An antibody Fv against a nuclear transport factor 2 family protein

The target was a nuclear transport factor 2 family protein from Pseudomonadota, possibly a single domain of it: MDEFNMFAERYVAAWNETDAEARRAAIAALWTQDGAQLNKTLEAHGHQAIETRIVNSHNKWVRDAGYLFRSARNADGHHNTVKFSWEMVRPDDGTVVSVGVDFLLLDEEGRILADYQFIEPSRPART

The starting antibody Fv was: VH: QVQLQQSGAELVKPGASVKLSCKASGYTFTRRSLYWVKQRPGQGLEWIGEITPSSGSTNFNEKFKSKATLTVDKSSSTAYMQLSSLTSEDSAVYYCTRWFFFPYWGQGTLVTVSA VL: DIQMTQSPASLSVSVGETVTITCRASENIGSFLAWYQQKQGKSPQLLVYAASKLLDGVPSRFSGSGSGTQYSLKINSLQSEDFGSYYCQHEIKSPHTFGGGTKLEIK

The site covered the target's N-terminal helices and nearby loops, where acidic side chains lay among hydrophobic ones. Antibody residues are marked VH or VL and numbered sequentially along each chain; unmarked residues belong to the target. All structures here were modeled, so every effect on binding is a prediction rather than a measurement. Each candidate was compared with the parent, the best design up to that point.

The first candidate changed VH arginine 32 to tyrosine and VL glutamate 91 to aspartate. The old residues formed salt bridges with Glu3 and Arg10, respectively. Computed binding went down. VL Asp91 kept its bridge, but VH Tyr32 only grazed Glu3 and Glu108, and VH Phe102 slipped off Glu3. The lost charge pair was the likelier cause.

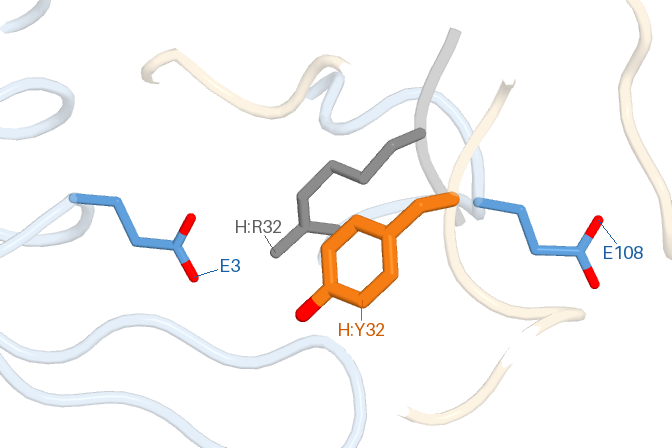
VH arginine 32 to tyrosine near Glu3 and Glu108, with the old side chain gray, the new one orange and target residues blue. Here and below, any dashes link polar atoms that lie close in one sampled model; the text goes by what most predictions agree on, which may be fewer bonds.

Next came VH serine 54 to histidine and VL aspartate 56 to valine. The serine brushed Glu108, while the aspartate lay against Met1 and paired with Arg73. This candidate scored below the parent. VH His54 packed against Glu108, but VL Val56 just reached Asp2. Giving up the Arg73 salt bridge may have outweighed the added packing.

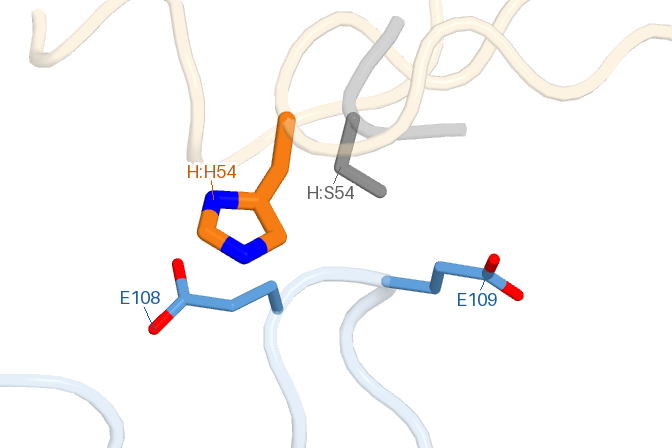
VH serine 54 to histidine, with Glu108 and Glu109.

Another candidate combined VH phenylalanine 102 to proline with VL glycine 30 to tyrosine. The phenylalanine rested on Glu3 and Met6, and the glycine hardly met Ala22. Computed binding fell sharply, and the Fv could not be placed with confidence. Proline might have distorted its loop, or tyrosine might have crowded the helix, but no contacts were available to decide.

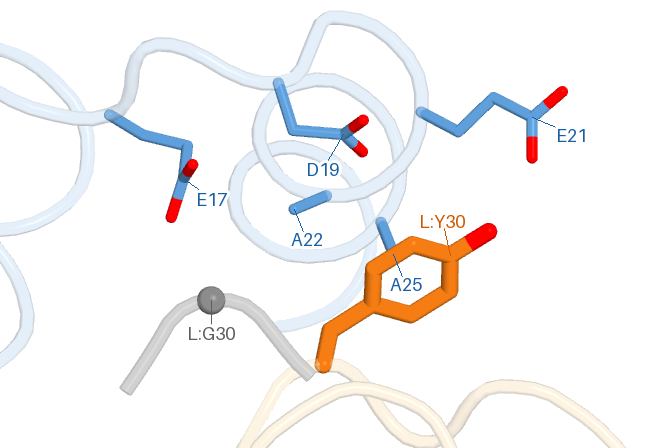
VL glycine 30 to tyrosine, with Glu17, Asp19, Glu21, Ala22 and Ala25.

In CDR-H3, VH phenylalanine 101 to serine was paired with VH proline 103 to arginine. The ring lay on Glu3 and Phe7; the proline had no stable contact. The candidate scored about level with the parent, which was retained. VH Ser101 met Met6 and VH Arg103 formed a salt bridge with Asp2, while VH Phe100 left Gly110 and VH Phe102 left Glu3 and Met6. The new charge pair perhaps offset the lost packing.

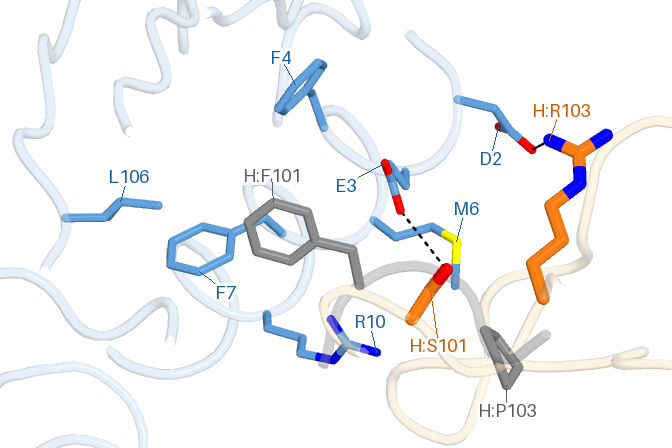
VH phenylalanine 101 to serine and VH proline 103 to arginine, with Asp2, Glu3, Met6 and Phe7 among the residues shown.

Then VH proline 103, still without a steady partner, was changed to leucine. This was predicted to stabilize the complex, and the candidate became the parent. VH Leu103 took over Glu3 and Met6 from VH Phe102. VH Phe101 and VL Leu55 also gained contact with Met6, and VH Trp99 hydrogen-bonded to the Glu109 backbone. Leucine probably supplied a greasy surface for the methionine while letting the loop resettle.

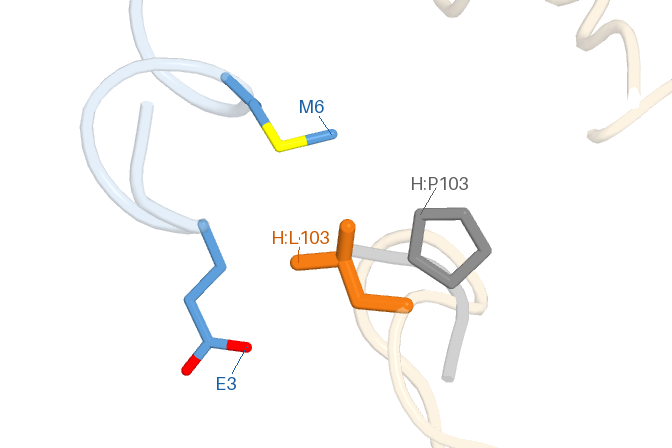
VH proline 103 to leucine, with Glu3 and Met6.

On that background came VH serine 57 to lysine and VL lysine 53 to phenylalanine. The serine had no lasting contact, and the lysine, originally paired with Glu9, now only skimmed it. Computed binding went up, and both changes were carried forward. VH Lys57 lay along Glu109 and formed a salt bridge with it, while VL Phe53 and VL Tyr49 packed on Glu9. Either the charge pair or the aromatic cover over the glutamate's carbon chain could have been responsible.

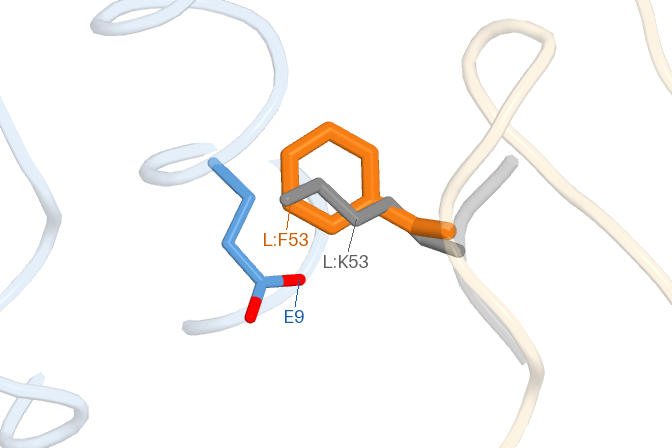
VL lysine 53 to phenylalanine, with Glu9.

The following candidate carried VH serine 55 to isoleucine and VH phenylalanine 101 to leucine. The serine lightly touched Glu108, and the phenylalanine now sat against Met6, Phe7 and Arg10. It scored below the parent. VH Ile55 packed on Glu108, and VH Leu101 kept Met6 and Arg10 but missed Phe7. Placing a hydrophobic group against a carboxylate may have been costly, as may losing the aromatic contact.

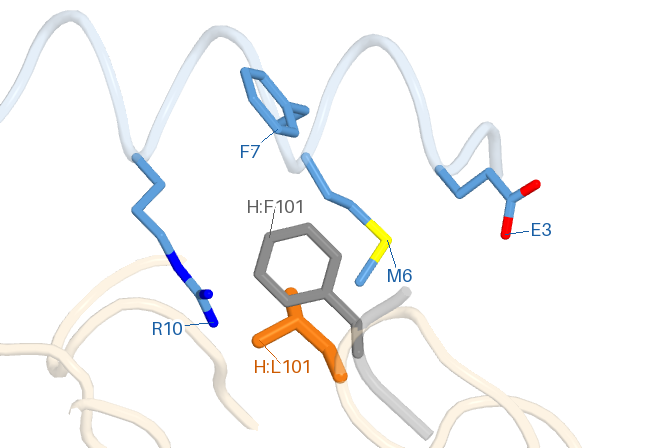
VH phenylalanine 101 to leucine, with Glu3, Met6, Phe7 and Arg10.

VH arginine 32 to tyrosine was then tried alone, in a parent where the arginine still paired with Glu3. The change was predicted to destabilize the complex severely. The tyrosine made only glancing contact with Glu3 and Phe4. With nothing else altered, this pointed to the salt bridge, which a neutral ring could not replace.

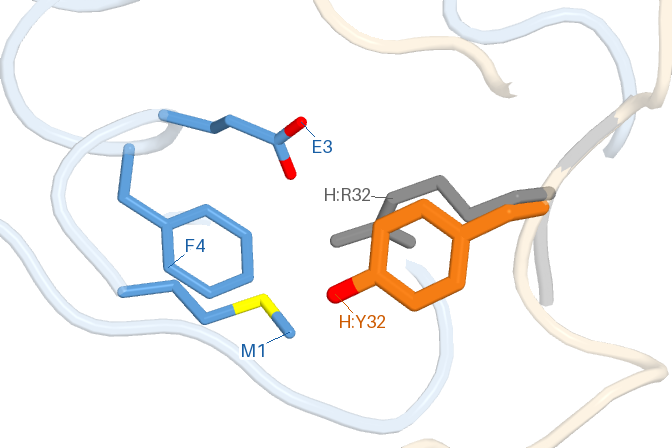
VH arginine 32 to tyrosine, with Met1, Glu3 and Phe4.

On the light chain, VL phenylalanine 32 to arginine came with VL glutamate 91 to tyrosine. The phenylalanine covered Arg10, Ala26, Ala29 and Leu30, and the glutamate paired with Arg10. This candidate scored far below the parent and yielded no reliable binding arrangement. Plausibly, bringing a positive charge to a largely hydrophobic patch beside Arg10, while removing that arginine's acidic partner, was too disruptive. The two effects could not be separated.

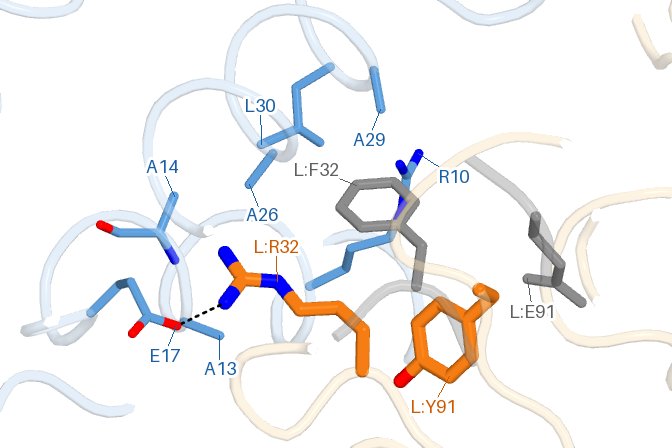
VL phenylalanine 32 to arginine and VL glutamate 91 to tyrosine, with Arg10, Ala26, Ala29 and Leu30 among the residues shown.

Next, VH phenylalanine 101 to leucine was combined with VL glutamate 91 to aspartate. The ring contacted Met6, Phe7 and Arg10, and the acid bridged to Arg10. Computed binding was essentially unchanged, so the parent stayed. The aspartate preserved the bridge. The leucine again missed Phe7, but VH Trp99 now reached Phe7 and Gly110, and VH Phe100 reached Met6. Neighboring rings apparently compensated for the smaller side chain.

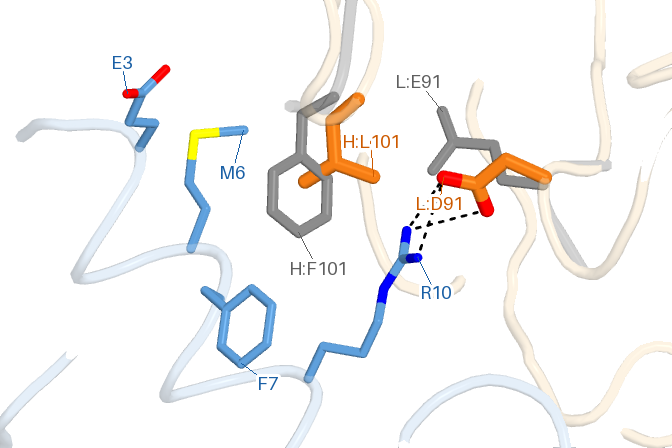
VH phenylalanine 101 to leucine and VL glutamate 91 to aspartate, with Glu3, Met6, Phe7 and Arg10.

A further candidate joined VH serine 33 to arginine with VL glutamate 91 to aspartate. The serine scarcely reached Glu108, and the glutamate was still paired with Arg10. It scored above the parent and replaced it, keeping both changes. VH Arg33 packed against Glu109 and hydrogen-bonded to its backbone, while VL Asp91 held the bridge. A long, positive hydrogen-bond donor would suit this acidic loop, although neither change was tested alone.

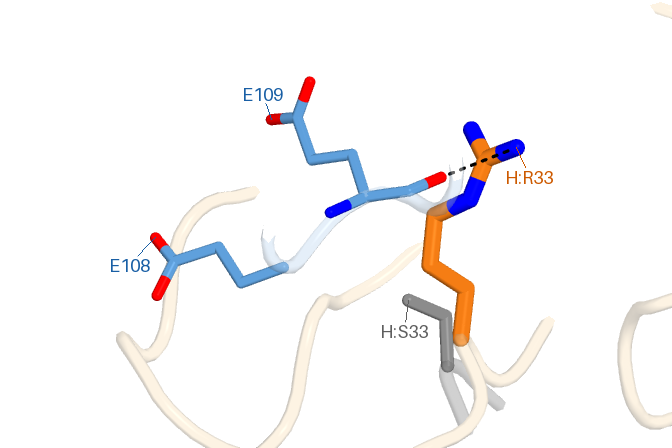
VH serine 33 to arginine, with Glu108 and Glu109.

With VH Arg33 now next door, VH arginine 32, still bridged to Glu3, was again changed to tyrosine. Computed binding went down, plainly but less steeply than in the previous test. The ring once more only brushed Glu3 and Phe4, suggesting that the charge pair still mattered. These contacts did not explain the smaller penalty.

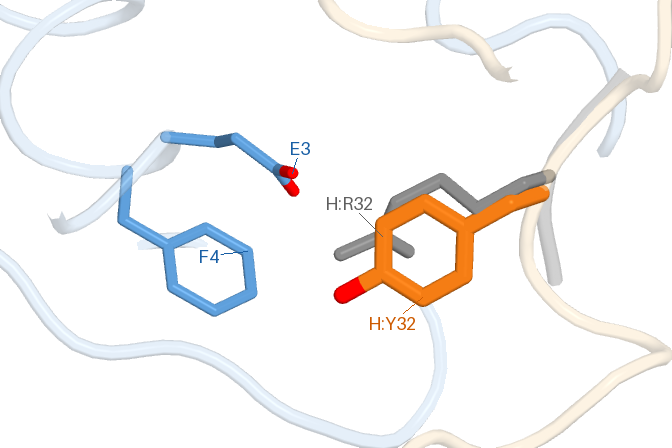
VH arginine 32 to tyrosine, with Glu3 and Phe4.

Then came VH phenylalanine 102 to methionine and VL isoleucine 29 to valine. Neither old residue had a consistent target contact in this parent. The candidate scored about the same and was not adopted. The replacements also stayed clear of the target, which probably explained why these hydrophobic swaps were tolerated.

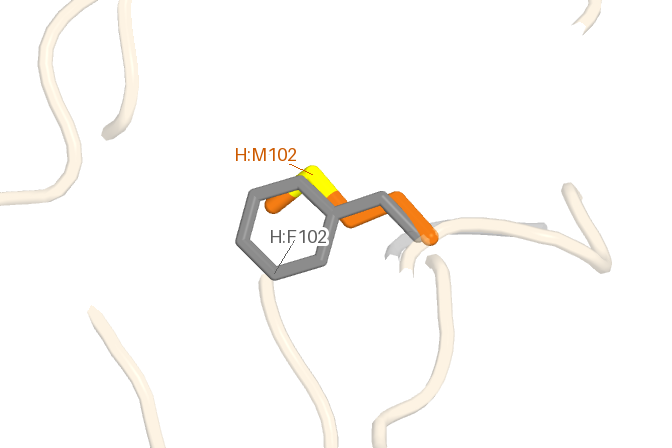
VH phenylalanine 102 to methionine, with no target residue near enough to draw.

Another candidate changed VL phenylalanine 53, which lay against Glu9, to glutamate. This was predicted to destabilize the complex, and the parent was kept. The new carboxylate sat close to that of Glu9, so repulsion probably compounded the loss of aromatic packing.

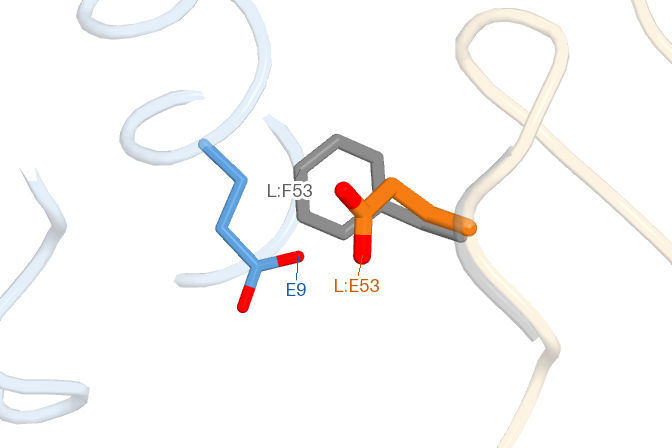
VL phenylalanine 53 to glutamate, with Glu9.

The best design overall carried VH Arg33, VH Lys57, VH Leu103, VL Phe53 and VL Asp91. It scored far above the start, with a confidently predicted interface: VH: QVQLQQSGAELVKPGASVKLSCKASGYTFTRRRLYWVKQRPGQGLEWIGEITPSSGKTNFNEKFKSKATLTVDKSSSTAYMQLSSLTSEDSAVYYCTRWFFFLYWGQGTLVTVSA VL: DIQMTQSPASLSVSVGETVTITCRASENIGSFLAWYQQKQGKSPQLLVYAASFLLDGVPSRFSGSGSGTQYSLKINSLQSEDFGSYYCQHDIKSPHTFGGGTKLEIK

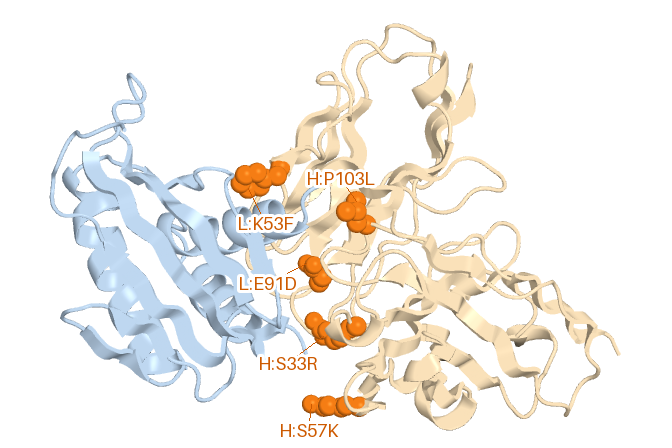
The final complex, with the target pale blue, the binder pale orange and side chains differing from the start as orange spheres.

So what did this target want? The predictions favored complementary charges around a hydrophobic center. Glu3 paired with VH Arg32 and VH Arg98, and the preference for arginine over tyrosine at VH 32 was the best-supported finding. Glu109 accommodated long basic side chains at VH 33 and VH 57, though both arrived with other changes. Arg10 accepted either acid at VL 91, and Arg73 paired with VL Asp56.

In the center, the models favored leucine over proline at VH 103, where it finally rested on Met1. VH Phe100, VH Phe101 and VL Leu55 covered the hydrophobic face around Met6 and Phe7, with some latitude at VH 101. VL Phe32 covered Ala26, Ala29 and Leu30, and VL Tyr49 and VL Phe53 lay over Glu9.

The predictions argued against removing the charge partners of Glu3 or placing an acid beside Glu9. On weaker evidence from paired changes, they also disfavored stripping the acids from VL 56 or VL 91, putting a positive charge at VL 32, and combining proline at VH 102 with a bulky residue at VL 30.